# Designing a minibinder for an N4 Gp49 family phage protein

The target is a phage protein of the N4 Gp49/phage Sf6 gene 66 family.

Target sequence: MKTLTKTYLENLIEKSEYIRHENSTLTICVLTLKSGFVVTGESACISPENFDAQIGREIAYNNAFEKLWQLEGYRQKALGQP

Starting binder: EDIKKELIEKFKDYAAVKGYVFDRITESISGNYYFLYYKSKDDPDKKIALAYDKKTGKVTEWDVDSQ

Predicted structure:
Amino acid sequence: MKTLTKTYLENLIEKSEYIRHENSTLTICVLTLKSGFVVTGESACISPENFDAQIGREIAYNNAFEKLWQLEGYRQKALGQP
Amino acid sequence: EDIKKELIEKFKDYAAVKGYVFDRITESISGNYYFLYYKSKDDPDKKIALAYDKKTGKVTEWDVDSQ
Repeated sequence: MKTLTKTYLENLIEKSEYIRHENSTLTICVLTLKSGFVVTGESACISPENFDAQIGREIAYNNAFEKLWQLEGYRQKALGQP
Repeated sequence: EDIKKELIEKFKDYAAVKGYVFDRITESISGNYYFLYYKSKDDPDKKIALAYDKKTGKVTEWDVDSQ
């Protein structure tokens, strides 16, 4: 079983895309993996006056990225069994 | 490491996370922020993140209810 690291998981990502919804604080991060699998994460600033586009993108990215820990952990367990 | 412990302590009584239980702290991908995640005691689907800006010390509050 490979040790899961941030660098290892980052290497699974082919591209990152960000979607902003107009008139809201919603940001959606779309991660397309090298396998073609897609994961998403989202963020929304609670107080609109405190919205920051970079913070919104980075929280959404982090939320999407956190899913990779579970997905890859499951994949290694499931595929490593006969 | 010490900074993460300091931030957790600093924000333990922060008004926006009253009634929430601290979950974890992580560093943003750019390295410019720390994200402190909290989960509601009463609603497992209700989650909040505090975004701490390392450069300015400013904190903002974010809804993170997505799966």

All structures and binding outcomes here are computed predictions, not measurements.

## Round 1

Problem: What do Thr26Phe, Ser28His and Trp62Asn do to the starting binder?

Solution: They are predicted to impair binding severely and are dropped. No reliable complex emerges. Asparagine probably cannot replace Trp62, which reaches from the binder's fourth strand to target residues including Phe51, Ile55 and Ile59.

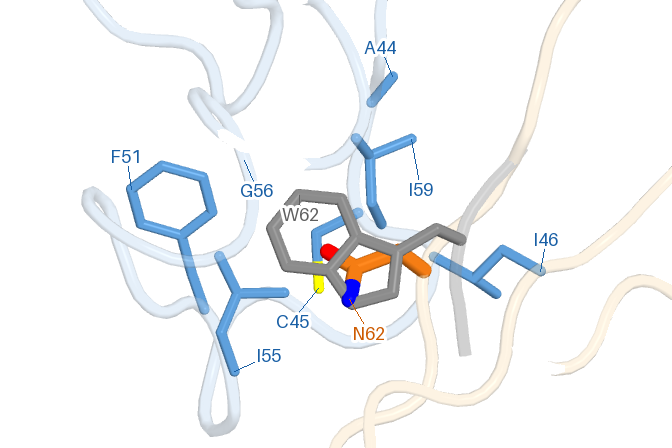
Trp62Asn, old side chain gray and new orange, with target Phe51, Ile55 and Ile59 in blue. In every panel, a dashed line is a polar contact in that particular model; a bond that most other predictions lack is treated as absent in the text.

## Round 2

Problem: How do Glu61Leu, Trp62Tyr and Asp63Asn fare on that strand?

Solution: The predicted effect is strongly negative, and the pose is uncertain. Binder Glu61 and Asp63 originally pair their backbones with target Ile46 and Ala44, so changing them alongside Trp62 may unsettle both pairing and packing.

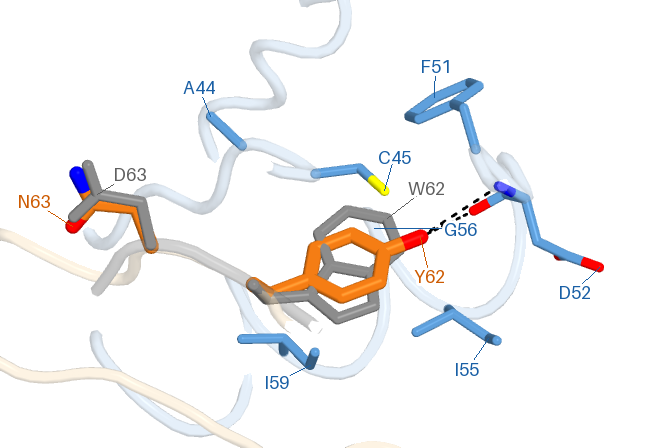
Trp62Tyr and Asp63Asn with target Ala44, Cys45 and Phe51.

## Round 3

Problem: What follows from the loop substitutions Ser28Tyr and Gln67Tyr?

Solution: This is a much poorer predicted binder, with no dependable placement. Binder Ser28 originally hydrogen-bonds to target Glu58, where a bulky ring may not fit; binder Gln67 only grazes the target.

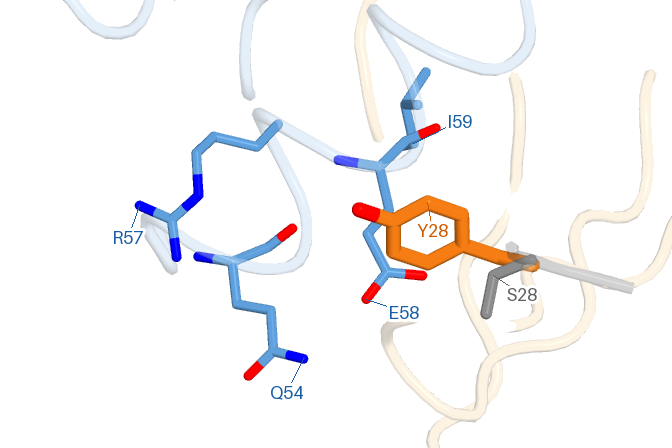
Ser28Tyr, overlaid on the earlier pose, with target Arg57 and Glu58.

## Round 4

Problem: What if Trp62Asn accompanies Ser66Asn?

Solution: The pair is predicted to be highly damaging, leaving the binding mode unresolved. Binder Ser66 makes little contact, so losing tryptophan's broad nonpolar surface is the likelier cause.

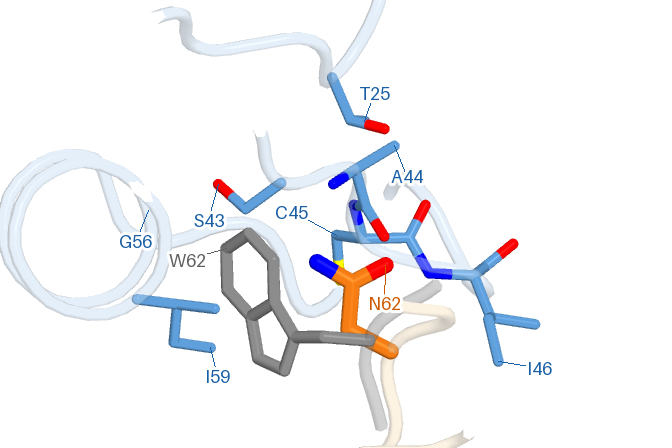
Trp62Asn, overlaid on the earlier pose, with target Ala44, Cys45 and Ile59.

## Round 5

Problem: How do Phe35Met and Tyr37Ala fare on the second strand?

Solution: They are predicted to diminish binding sharply, and no trustworthy pose results. Binder Phe35 originally rests against target Glu58, Ile59 and Asn62, while Tyr37 hydrogen-bonds to that asparagine. Removing both rings probably strips support from the target helix.

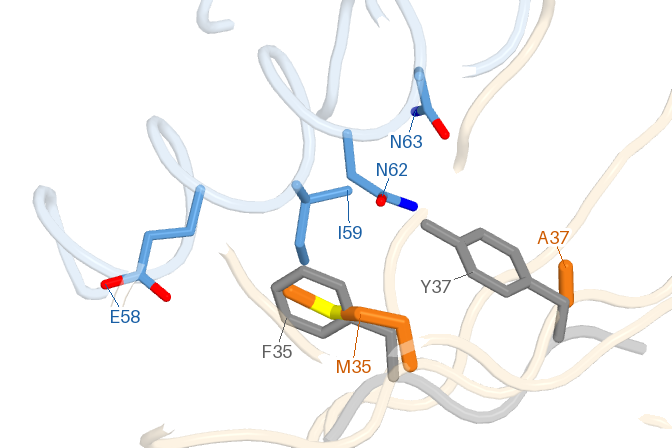
Phe35Met and Tyr37Ala with target Glu58, Ile59 and Asn62.

## Round 6

Problem: What about Phe35Ser, Tyr37Asn and Glu61Phe?

Solution: The predicted effect is strongly negative, again without a settled pose. Small polar groups seem unable to replace the second strand's rings, though Glu61Phe may contribute.

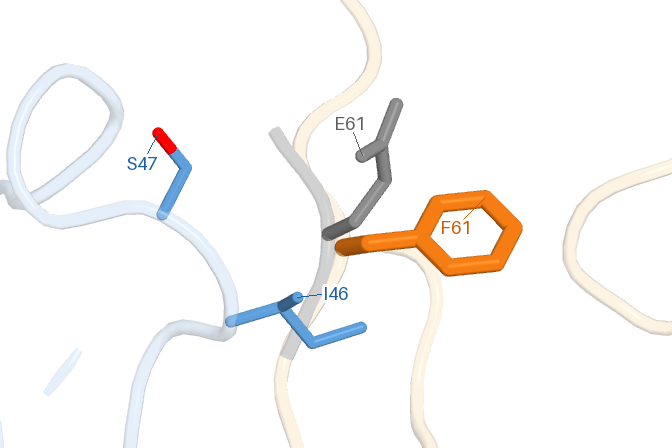
Glu61Phe with target Ile46 and Ser47.

## Round 7

Problem: What do Ile29Pro, in a loop, and Thr60Ser, on the fourth strand, do?

Solution: They are predicted to improve binding and carry forward. Pro29 keeps the packing against target Glu58 and Tyr61 and adds Asn62, perhaps stiffening the loop. Ser60 eases off target Asn50, and binder Tyr33 gains a hydrogen bond to target Gln54. Either substitution could be responsible.

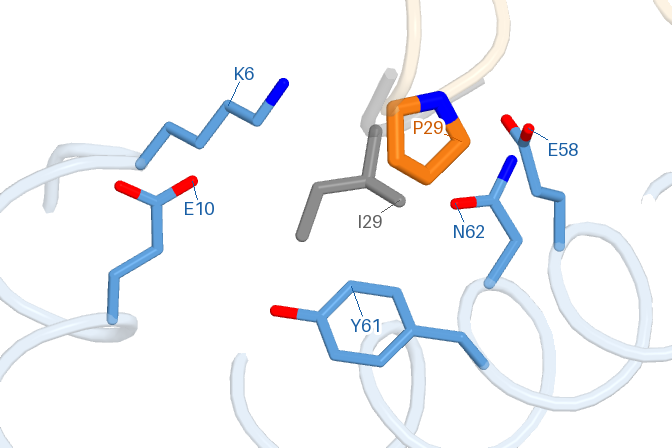
Ile29Pro with target Glu58, Tyr61 and Asn62.

## Round 8

Problem: How do Ser60Trp and Val64Gln affect the best design so far?

Solution: They are predicted to impair binding greatly. Trp60 meets target Asn50 and Ile55, and Gln64 hydrogen-bonds to target Asn63. However, binder Pro29, Tyr33 and Ile48 lose interactions with target Asn62, Gln54 and Ile46, respectively, suggesting that added bulk shifts the fit.

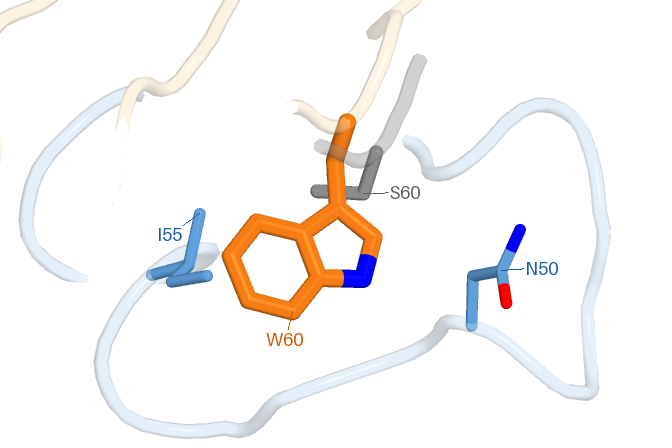
Ser60Trp with target Asn50 and Ile55.

## Round 9

Problem: What comes of the loop substitutions Asp45Asn and Ser66Asn?

Solution: They are predicted to be advantageous and are kept. Neither position contacts the target consistently, before or after, so the cause is unclear. Elsewhere, binder Tyr37 and Gln67 engage target Asn63, while Pro29 leaves target Asn62.

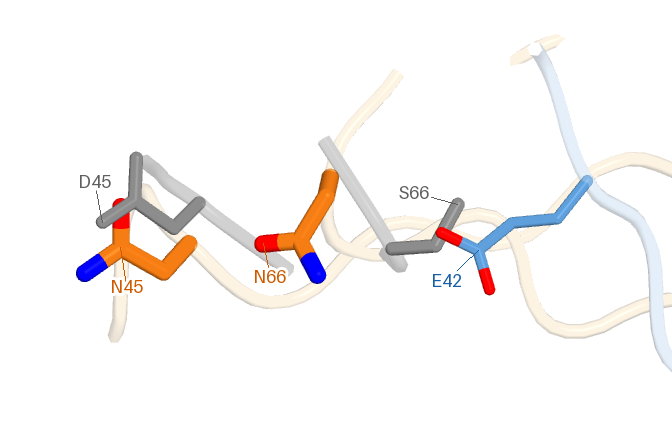
Ser66Asn and Asp45Asn with target Glu42.

## Round 10

Problem: How does third-strand Lys47Arg fare with Val64Ala and Asp65Thr in the tail?

Solution: The set is predicted to boost binding and joins the best design so far. Where lysine has no lasting contact, Arg47 hydrogen-bonds to target Asn63 and forms a salt bridge with target Glu66. Binder Ala64 and Asn66 also bond to Asn63, as Tyr37 and Gln67 release it. Arginine's branched, charged tip may help, as may removing an acid near target Glu42.

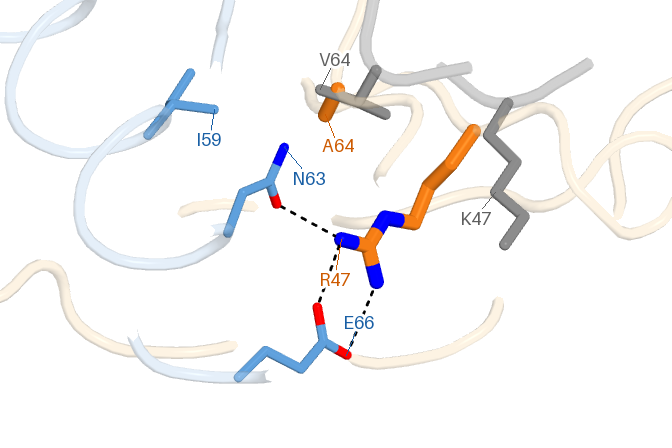
Val64Ala and Lys47Arg with target Ile59, Asn63 and Glu66.

## Round 11

Problem: What happens with Ser30Arg and Arg47Lys?

Solution: The result is a far poorer predicted binder. Loop residue Ser30 hydrogen-bonds to target Glu58 through backbone and side chain; arginine, despite its complementary charge, merely brushes target Gln54. Neighboring loop contacts disappear, and Lys47 forfeits the links to target Asn63 and Glu66.

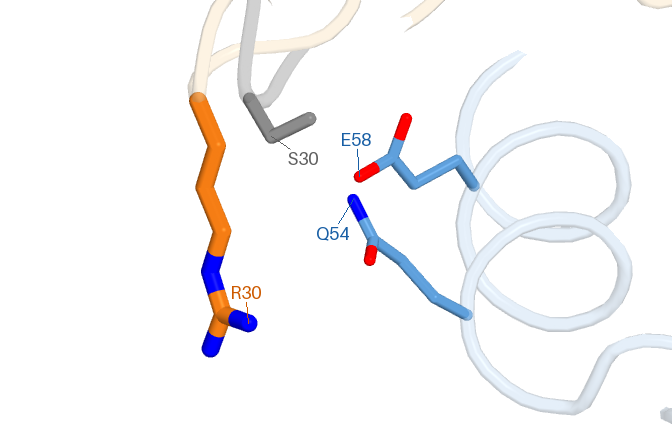
Ser30Arg with target Gln54 and Glu58.

## Round 12

Problem: What is the effect of Trp62His, Asp63Ala and Ala64Ser?

Solution: They are predicted to be very damaging. Ala63 preserves backbone pairing and Ser64 bonds to target Asn63, but the smaller, more polar His62 loses target Ala44, Phe51 and Gly56. Binder Arg47 also loses its partners.

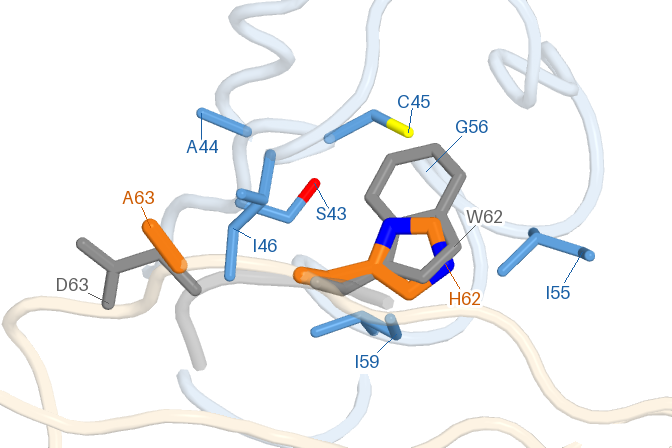
Trp62His and Asp63Ala with target Ala44, Ile46 and Ile59.

## Round 13

Problem: What if Trp62His comes with Ile3Leu?

Solution: The predicted effect is heavily negative. Position 3, in the binder's helix, stays off the interface, while His62 packs only against target Cys45, Ile55 and Ile59. This points to the missing tryptophan.

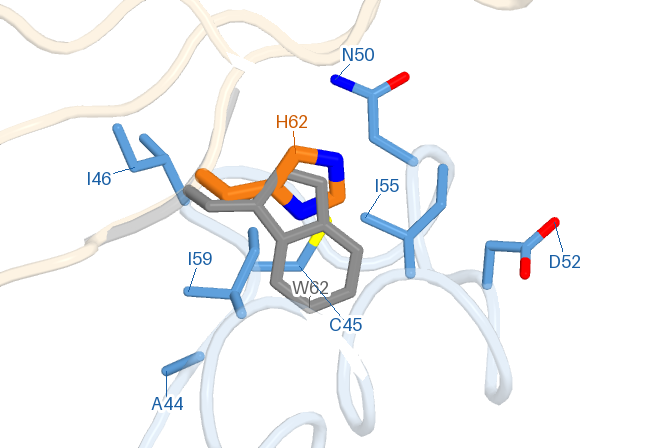
Trp62His with target Cys45, Ile55 and Ile59.

## Round 14

Problem: How do Ser60Pro and Glu61Ile fare?

Solution: They are predicted to diminish binding greatly. Pro60 lies against target Asn50 and Ile61 retains the pairing with target Ile46, but binder Ile48 loses its packing there. Proline, lacking a backbone amide hydrogen, may distort the strand.

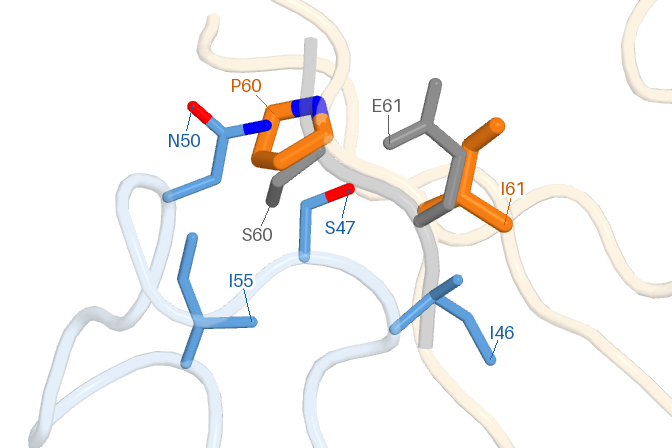
Glu61Ile and Ser60Pro with target Ile46 and Asn50.

## Round 15

Problem: What do Glu61Arg, Thr65Ile and Asn66Ser do?

Solution: They are predicted to impair binding severely. Arg61 loses backbone pairing with target Ile46, Ile65 remains peripheral, and the shorter Ser66 gives up hydrogen bonds to target Asn63 and Glu66. Both the strand and tail losses may matter.

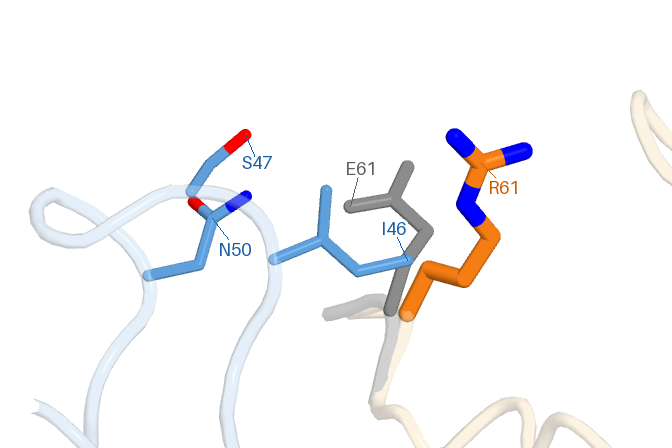
Glu61Arg with target Ile46, Ser47 and Asn50.

## Round 16

Problem: What about the loop substitutions Asn32Thr and Gln67Met?

Solution: They are predicted to be tolerated, changing little, and are not adopted. Both positions only skim the target before and after, which may explain this, although binder Ser30 gains a hydrogen bond to target Gln54.

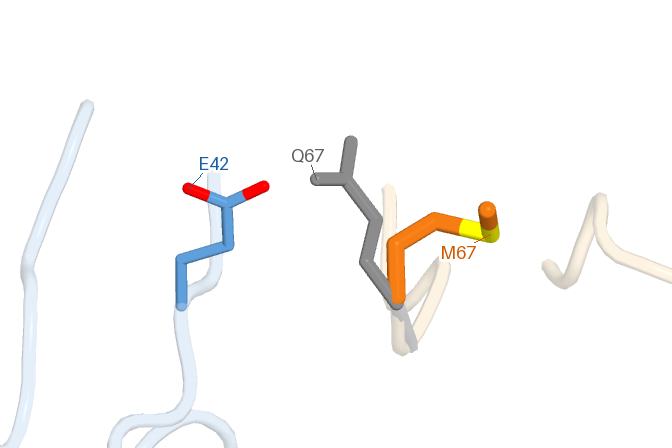
Gln67Met with target Glu42.

## Round 17

Problem: What follows from Glu61Tyr and Trp62Phe?

Solution: This is a much poorer predicted binder. Phe62 keeps tryptophan's partners and Tyr61 adds backbone bonds to target Ser47, so local contacts do not explain the result. Binder Tyr33 does lose its hydrogen bond to target Gln54.

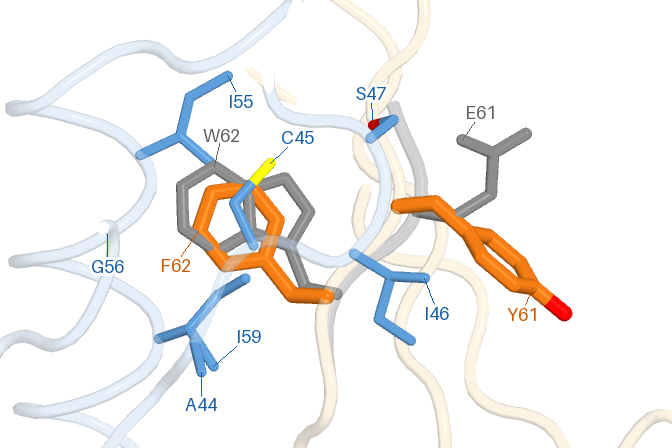
Trp62Phe and Glu61Tyr with target Ile46, Ser47 and Ile55.

## What the predictions favor

The best design overall carries Ile29Pro, Asp45Asn, Lys47Arg, Thr60Ser, Val64Ala, Asp65Thr and Ser66Asn, and is a far better predicted binder than the start.

Final binder: EDIKKELIEKFKDYAAVKGYVFDRITESPSGNYYFLYYKSKDDPNKRIALAYDKKTGKVSEWDATNQ

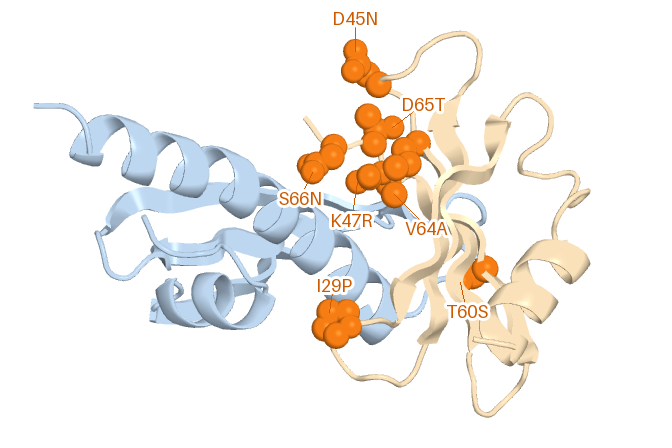
The final complex, target pale blue and binder pale orange, with substituted side chains as orange spheres.

The predictions favor tryptophan at binder position 62, covering the nonpolar patch around target Phe51, Ile55 and Ile59, with positions 61 and 63 pairing their backbones with target Ile46 and Ala44.

Along the target helix, they favor aromatic binder residues at 33, 35 and 37, and a compact Ser28–Pro29–Ser30 loop around target Glu58. Binder Arg47 and Asn66 supply polar partners for target Asn63 and Glu66.

They disfavor replacing binder Trp62, even with another aromatic, removing the rings at 35 and 37, enlarging 28 or 30, and putting tryptophan or proline at 60. Every variant replacing Glu61 is also a poorer predicted binder. Because the substitutions come in groups, these preferences for individual positions remain inferences.